# Ribonuclease VapC minibinder: sequential edits at the interface

The target was Ribonuclease VapC from *Roseateles aquatilis*.

Target sequence: MDRHRMVVDTSAWIEWLTRSDLGLWIDVILPSPEHCIMPSIVLVELLRWARRELVPNAYERVIAMSEQCHVETLDQELALFTDEVYARHRLPLADSIIYACARRHRVQVLTCDAHFEPLPFVQFQRKIGPRSQTMAREPVGAWSTRRAMRSEAGSSYLA

Starting binder sequence: MEKELKELKKALDDFMENGDEETLEKLIEALKEIVAKNPKFKGGYEFIENILEFYLEYADDEEEREKIKKLIDLMQEEVKQ

Folding the sequences together gives this model.
Amino acid sequence: MDRHRMVVDTSAWIEWLTRSDLGLWIDVILPSPEHCIMPSIVLVELLRWARRELVPNAYERVIAMSEQCHVETLDQELALFTDEVYARHRLPLADSIIYACARRHRVQVLTCDAHFEPLPFVQFQRKIGPRSQTMAREPVGAWSTRRAMRSEAGSSYLA
Amino acid sequence: MEKELKELKKALDDFMENGDEETLEKLIEALKEIVAKNPKFKGGYEFIENILEFYLEYADDEEEREKIKKLIDLMQEEVKQ
């Protein structure tokens, strides 16, 4: 059985980078770096996300991470195929680029983005929420940990 | 839970490397233990199923296809337990 390669999209990378509850699960299923395919649009989105982070090394961490992966450029062939994907699946343009990249390489997309959920060859990782998997647990606002981390410093113990 | 997640990751790596009934059974067993403690991880069964369905789609010949179908049957049987 061949090694498992995946295209990993921005939403899944962010969960992993922020070490949310879902990110802990993504750390289990994330392929080794040489098997991660990163479309260049995902790198752009991650770098823009990192600039909004107040953590000092987020930007450099994203760059270092991308250097371990296979970064896939949006060349003419992929751009033409992206148009076919866009027309067929009616995805947002960035998602169409990501899906086209995965189809080009014949691999699955690992994502937390619901736009991908109905598509074949997608590993959709659902965030825990009251309606979808509700028990006693509140939705994890995991992707806001930046705010929680700053609040944690202020919310203190009062000691 | 980090210990259990590390064990699950090792079991997944072993399954991805070997792709046989033994490694699949160990992977499902490891996942069952985690799901029993944290039901939020039950999406892992769907993850494994999706891997097998993906492999079936790309199977090159009937022998490989039959092997993967046996793995899918094993998966379904183990999860039902």

Structures and outcomes alike were computed; no affinity was measured.

## G44N/L71W

The first mutant changed two binder residues. G44, in helix 3, only grazed the target's W25. L71, in helix 4, had no steady target contact. The mutant was predicted to bind worse than the parent, here the starting design, and neither edit was kept. N44 made fuller contact with W25, while W71 still touched nothing on the target. Extra contact at W25 therefore did not bring a gain, and the contacts do not explain the loss.

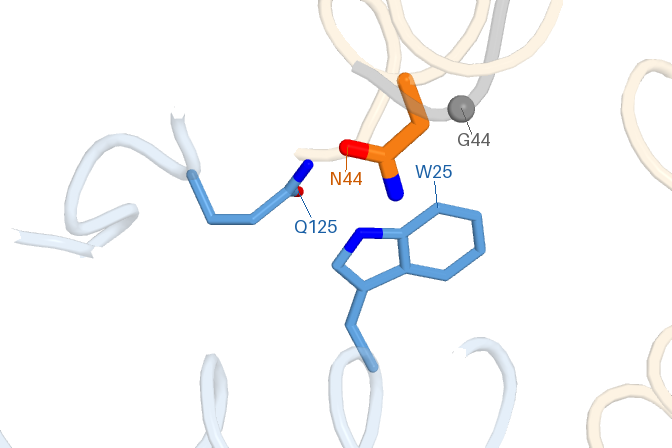
G44N beside target residues W25 and Q125, with the old side chain in gray, the new one in orange and the target in blue. Throughout, dashed lines are the polar contacts of just the one model drawn; only those that persist from model to model count as bonds in the text.

## L8F/L12Y/F41N/G44T

Three of these edits replaced hydrophobic contacts in the unchanged parent: L8 (helix 1) sat against W25 and V28, L12 (helix 1) against I29, and F41 (loop) against W25. The fourth was at G44, close to W25. Together they were predicted to be severely damaging, and all were dropped. The mutant had no reliably modelled position on the target, so its new contacts cannot be read. Putting polar asparagine in place of F41 may have contributed, but the four effects cannot be separated.

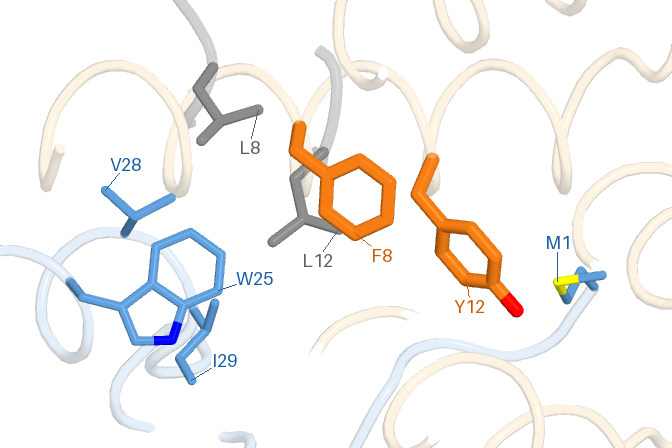
L8F and L12Y laid onto the earlier design's pose, near target residues M1, W25, V28 and I29.

## L12R/F47L

L12 touched I29. F47, in helix 3, contacted W25, I29 and Q123, and its backbone hydrogen-bonded to Q123. With both residues changed, predicted affinity was far lower, and the parent stayed as it was. The R12 side chain hydrogen-bonded to the backbone of I29 and still touched that residue. L47 kept all three side-chain contacts but lost the backbone bond to Q123. A likely factor is that leucine offered W25 a smaller, non-aromatic surface, though L12R may have been equally to blame.

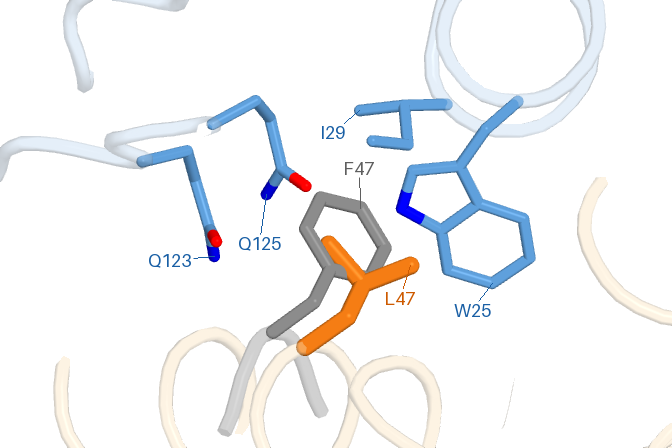
F47L near target residues W25, I29, Q123 and Q125.

## L5E/N50H

L5, in helix 1, lay against V28, and N50, in helix 3, lay against Q123. Changing both gave a mutant predicted to bind worse, and neither edit went forward. E5 still touched V28. H50 lost its contact with Q123, though its backbone gained a hydrogen bond to Q108. Elsewhere, the K9 side chain gained a bond to the backbone of L30. Glutamate's charge probably suited hydrophobic V28 less well than leucine did, but the share owed to N50H is unknown.

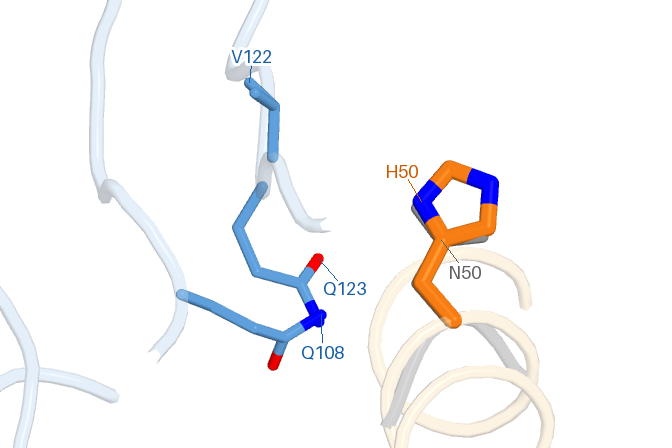
N50H, with the old binder laid onto the new pose, near target residues Q108, V122 and Q123.

## E17D/I51R

E17, in helix 1, formed a salt bridge with the target's R3. I51, in helix 3, only brushed Q108 and Q123. The modelled interface improved with the pair of edits, and both were carried into a new parent. D17 exchanged the salt bridge for a hydrogen bond to H4. R51 bonded to Q108 and to the backbone of R3, and lay against M6 and Q123. Nearby, N50 gained hydrogen bonds to Q108 and to the backbone of V122. Arginine's long, polar side chain plausibly made better use of this partly polar surface than isoleucine did, although E17D was not tested apart from it.

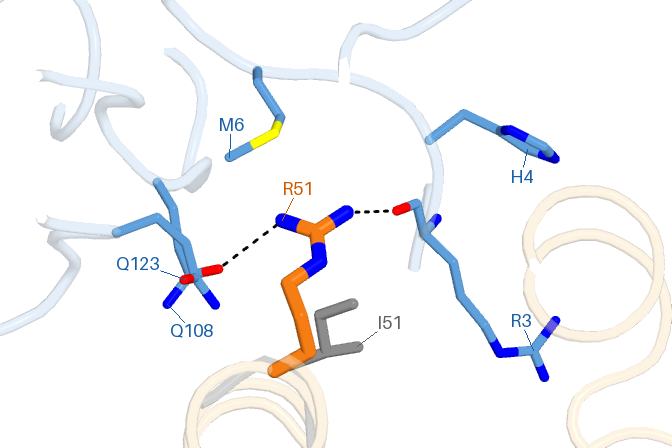
I51R near target residues R3, H4, M6, Q108 and Q123.

## M16A/G43Q

In the new parent, M16 (helix 1) touched R3 and H4 and made a backbone hydrogen bond to R3. G43, at the start of helix 3, had no steady target contact. The double mutant was predicted to bind better, so both edits were kept. A16 still touched R3 and H4 but lost the backbone bond. Q43 reached W25 and hydrogen-bonded through its side chain to the backbone of R126, while E46 gained a salt bridge with R126. There were losses too, among them the K9 salt bridge with D27 and F47's contact with W25. The likely benefit came from giving a bare glycine position a polar side chain that could bond, though M16A may have helped.

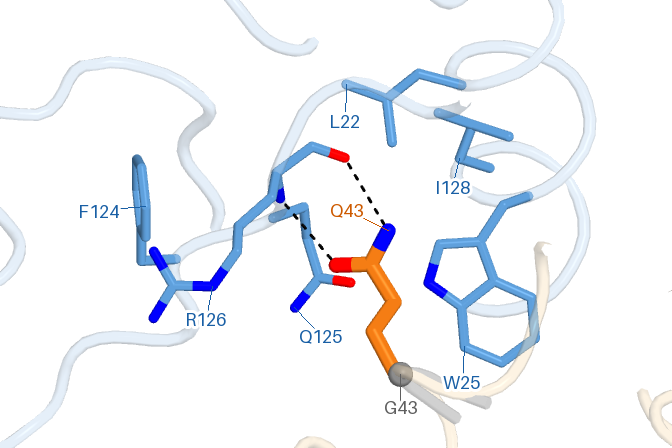
G43Q near target residues L22, W25, F124, Q125, R126 and I128.

## F47Y/M75F

F47 now touched I29 and Q123 and kept its backbone bond to Q123. M75, in helix 4, lay away from the target. Predicted affinity was lower for this mutant, and the parent was retained. Y47 nevertheless held the old contacts and added W25, and N50 gained a hydrogen bond to Q123. F75 stayed clear of the target, and F54 lost its contact with R106. These contacts do not account for the result, and M75F may have acted within the binder itself.

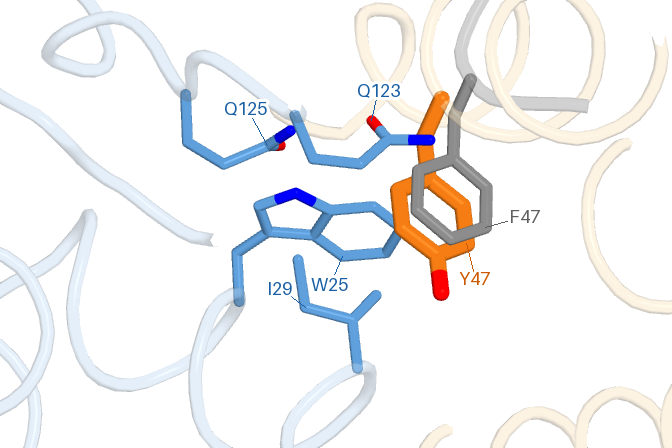
F47Y near target residues W25, I29, Q123 and Q125.

## K6A/Y55L

K6, in helix 1, had no steady target contact. Y55, in helix 3, lay against R3 and hydrogen-bonded through its side chain to the backbone of R3. The two edits together were predicted to be highly damaging, and neither was kept. L55 still touched R3, but its side chain cannot hydrogen-bond, which probably cost something. More was lost at a distance: K40 and F41 no longer touched I128, and Q43 lost its bond to the backbone of R126. K6A may also have contributed.

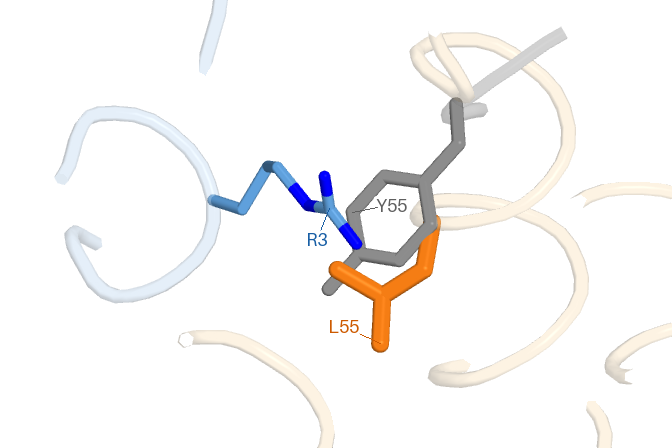
Y55L near target residue R3.

## L12H/A16L

L12 now lay against V28 and I29, and A16 against R3 and H4. This mutant's predicted affinity was about the same as the parent's, and the edits were not adopted. H12 kept its contact with I29 and hydrogen-bonded through its side chain to the backbone of V28. L16 kept both of its contacts and made a backbone bond to R3. K9 regained its salt bridge with D27, but E64 lost one with R3. Histidine can both bond and offer an aromatic face, which may be why it could stand in for leucine here.

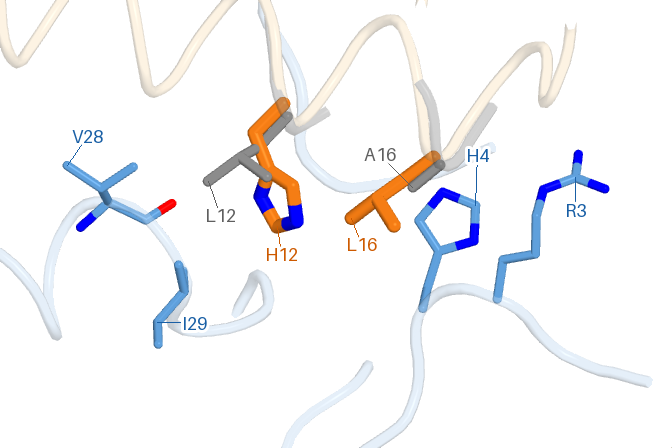
L12H and A16L, with the old binder laid onto the new pose, near target residues R3, H4, V28 and I29.

## K40Q/Y58Q

K40, in the loop before helix 3, formed a salt bridge with D21 and touched I128. Y58, in helix 3, hydrogen-bonded to R103 and lay against R106 and F121. The two edits were predicted to be tolerated, with no clear change, and the parent was left alone. Q40 kept I128 but lost the salt bridge, since glutamine carries no charge. Q58 gave up its earlier contacts for M1. N50 gained a bond to Q123, which may have offset part of the loss.

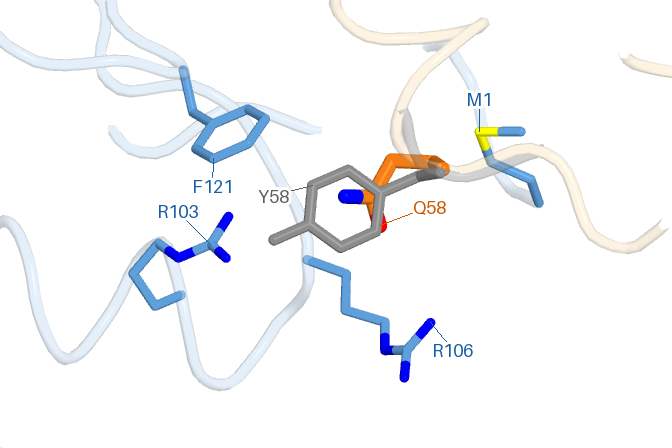
Y58Q, with the old binder laid onto the new pose, near target residues M1, R103, R106 and F121.

## D17T/G44Y/E57F/Y58M

D17 hydrogen-bonded to H4, G44 grazed W25, E57 (helix 3) touched F121, and Y58 bonded to R103 while lying against R106 and F121. The modelled interface deteriorated sharply when all four were changed, and none was kept. T17 still bonded to H4, and F57 still touched F121. Y44 contacted W25, V28 and I29 and bonded to the backbone of W25. M58 lost the bond to R103. Meanwhile L8 lost W25, K40 lost its salt bridge with D21, and F41 lost I128. The bulk of Y44 may have displaced these neighbors, but no single edit can be blamed.

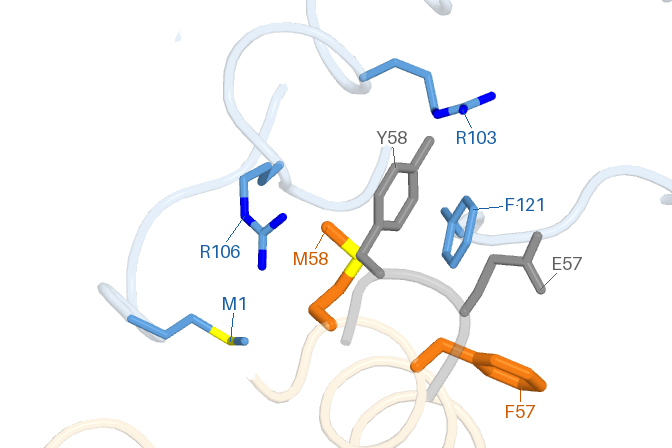
E57F and Y58M near target residues M1, R103, R106 and F121.

## D13T/F41W

D13, in helix 1, only skimmed H4, while F41 lay against W25 and I128. Predicted affinity was far lower for the mutant, and the parent did not change. T13 had no steady contact. W41 kept W25 but lost I128, and Q43 moved off W25. L5 did gain contacts with W25 and L24. Tryptophan may simply have been too large for this spot, though D13T was not ruled out.

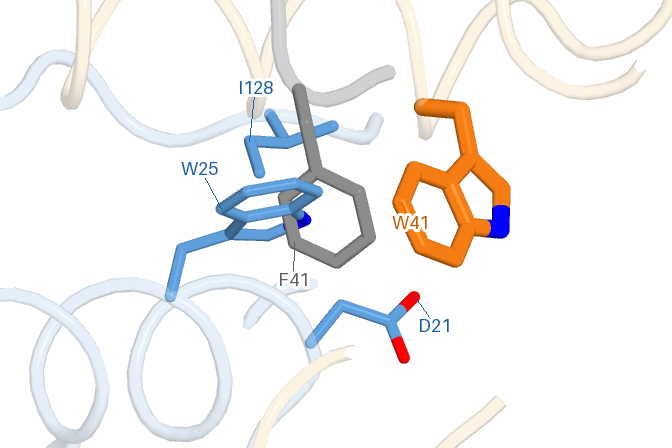
F41W near target residues D21, W25 and I128.

## L12H/A16L/I34L/F47Y

This mutant combined L12H and A16L, already tried as a pair, with two more edits. In the parent, L12 touched V28 and I29, A16 touched R3 and H4, and F47 touched I29 and Q123; I34, in helix 2, had no steady target contact. The combination was predicted to be advantageous, and all four edits entered the parent. H12 bonded to the backbone of V28, and L16 regained a backbone bond to R3. Y47 added W25 to its contacts and kept its backbone bond to Q123. K9 again formed a salt bridge with D27, while L34 stayed off the target. As L12H/A16L alone had made little difference, the gain probably depended on I34L, F47Y or the combination.

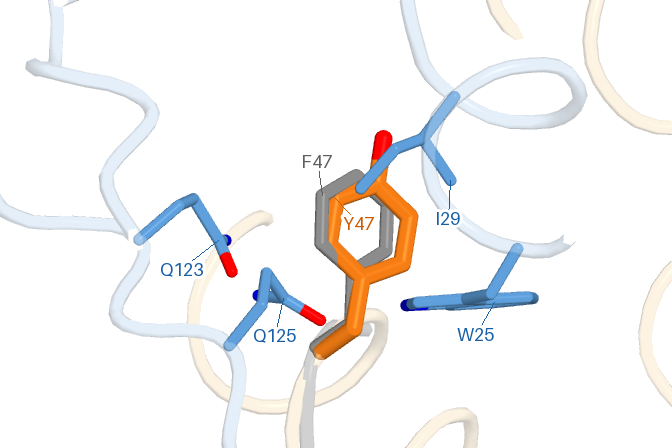
F47Y near target residues W25, I29, Q123 and Q125.

## L8V/Y55L

L8 lay against W25 and V28, and Y55 against M1 and R3. Predicted binding was essentially unchanged, and the parent stayed in place. V8 kept V28 but lost W25, which L31 now touched. L55 kept R3 and lost M1, and H12 lost its bond to the backbone of V28. Both new residues were still hydrophobic, which probably helped them to be accepted.

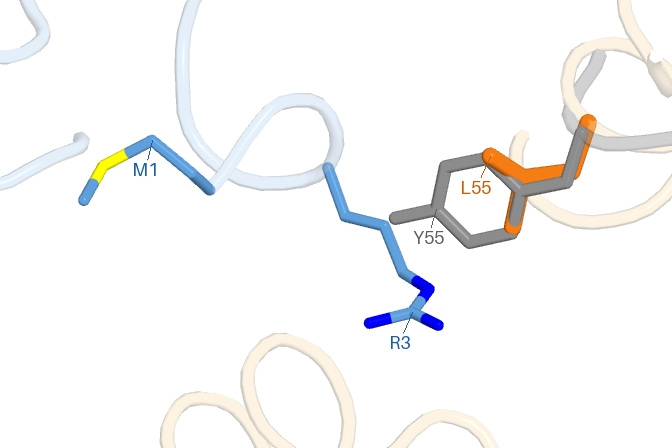
Y55L near target residues M1 and R3.

## A36S/Y55L

A36, in helix 2, had no steady target contact, and Y55 again touched M1 and R3. This pair, too, was predicted to be tolerated without a clear gain, so neither edit was adopted. S36 remained away from the target, and L55 held R3 but not M1. In this parent Y55 made no side-chain hydrogen bond for leucine to lose, which may explain the small effect.

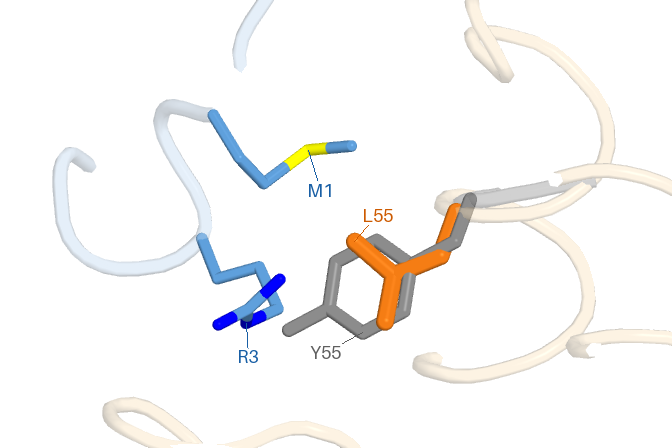
Y55L near target residues M1 and R3.

## G19I/Y58Q

G19, in the loop after helix 1, skimmed R3, and Y58 lay against R106 and F121. The mutant's predicted affinity matched the parent's closely, and the edits were left out. I19 made fuller contact with R3. Q58 moved to M1 and bonded through its side chain to the backbone of R106. Y55 and E64 gained polar contacts with R3, while L16 and D17 lost theirs. These exchanges may have roughly balanced.

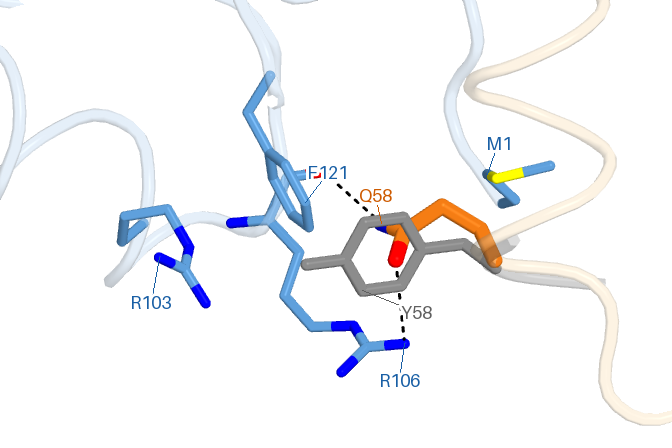
Y58Q near target residues M1, R103, R106 and F121.

## N18E/Q76E

N18, in helix 1, grazed R3, and Q76, in helix 4, had no steady target contact. The modelled interface was neither clearly better nor clearly worse, and the parent was retained. E18 made a backbone hydrogen bond to R3, and E76 remained off the target. Because that bond came from the backbone, it was no evidence that the new charge itself helped.

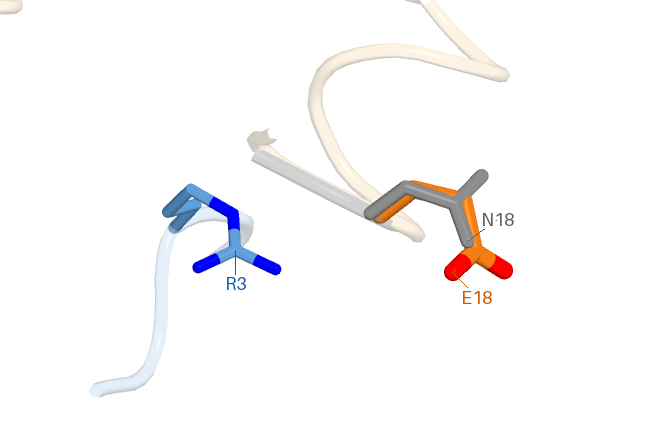
N18E near target residue R3.

## L8V/G19I

L8 touched W25 and V28, and G19 skimmed R3. Together the edits were predicted to be neutral, and they were not carried forward. V8 kept only V28, with L31 again reaching W25. I19 contacted R3, but L16 lost both its contact with R3 and its backbone bond there. New hydrophobic contact at R3 thus seemed to replace existing contact rather than add to it.

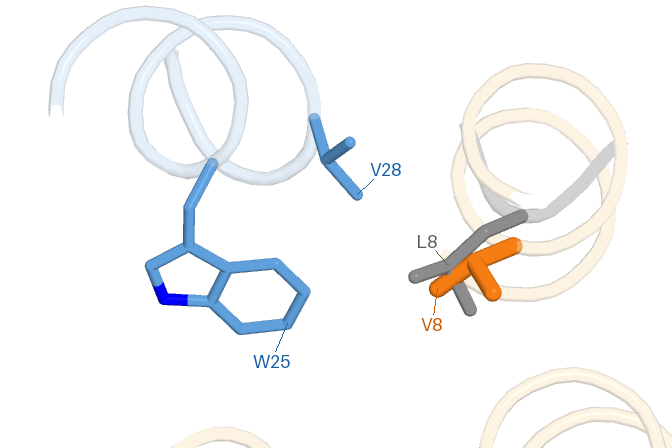
L8V near target residues W25 and V28.

## L8H/L16Q/D17K/E64K

L8 lay against W25 and V28. L16 touched R3 and H4, and both L16 and D17 made backbone bonds to R3; D17 also hydrogen-bonded to H4. E64, in helix 4, skimmed M1. The four edits were predicted to be severely damaging, and none was kept. H8 held both of its contacts, but Q16 and K17 barely reached H4 and lost R3, and K64 touched nothing. Two added lysines near positively charged R3 were probably unfavorable, though the edits were not separated.

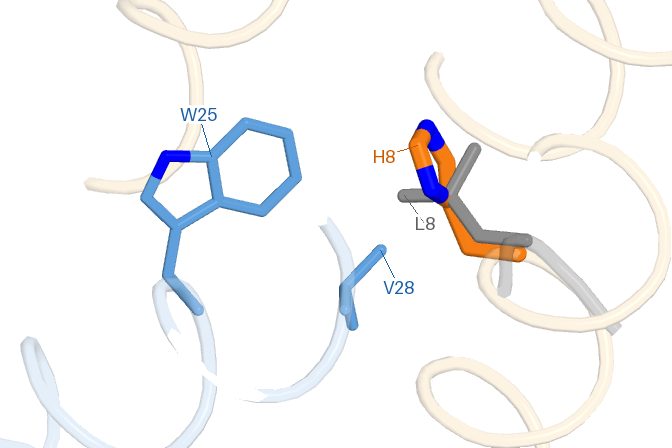
L8H near target residues W25 and V28.

## The best design

The best design was the L12H/A16L/I34L/F47Y mutant, which also carried E17D, I51R and G43Q from earlier parents. It was predicted to bind far better than the starting design.

Best binder sequence: MEKELKELKKAHDDFLDNGDEETLEKLIEALKELVAKNPKFKQGYEYIENRLEFYLEYADDEEEREKIKKLIDLMQEEVKQ

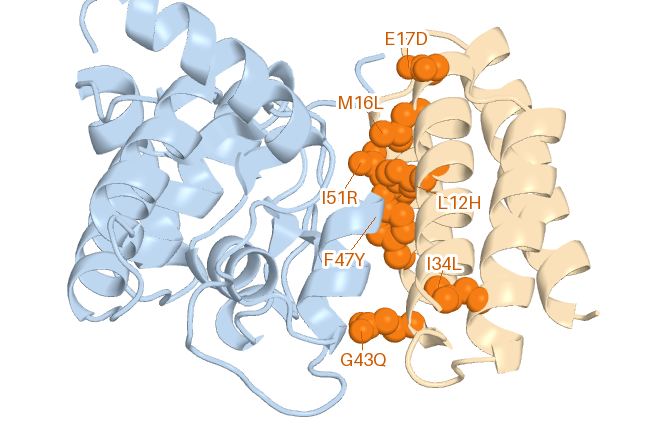
The whole complex, with the target in pale blue, the binder in pale orange and the side chains that differ from the start as orange spheres.

## What this target wants from a binder

The predictions favored a hydrophobic helix 1 face against the target's L24, W25, V28 and I29. L5 and L8 supplied it, and valine also served at position 8. Position 12 accepted histidine, but arginine there appeared only in a much worse mutant. K9 suited D27.

At W25, I29 and Q123, an aromatic residue at position 47 looked best. Tyrosine appeared in one worse mutant and one better one, so its advantage over phenylalanine is unproven. F41 was best left alone: both replacements came in much worse mutants, as did every loss of its contact with I128 once that contact had formed.

Polar side chains looked useful at positions 43, 50 and 51, facing R126, Q108, Q123 and the backbones of R3 and V122. Near R3 and H4, the predictions favored a hydrophobic residue at 16 and aspartate at 17, and advised against added positive charge. Positions 55 and 58 were more forgiving, particularly in the later parents.

Larger residues at G44 never appeared in an improved mutant, even when they gained contact with W25. More contact was not, by itself, a sign of better predicted binding. Most edits were tested together, so these preferences are best treated as starting points for single-edit tests.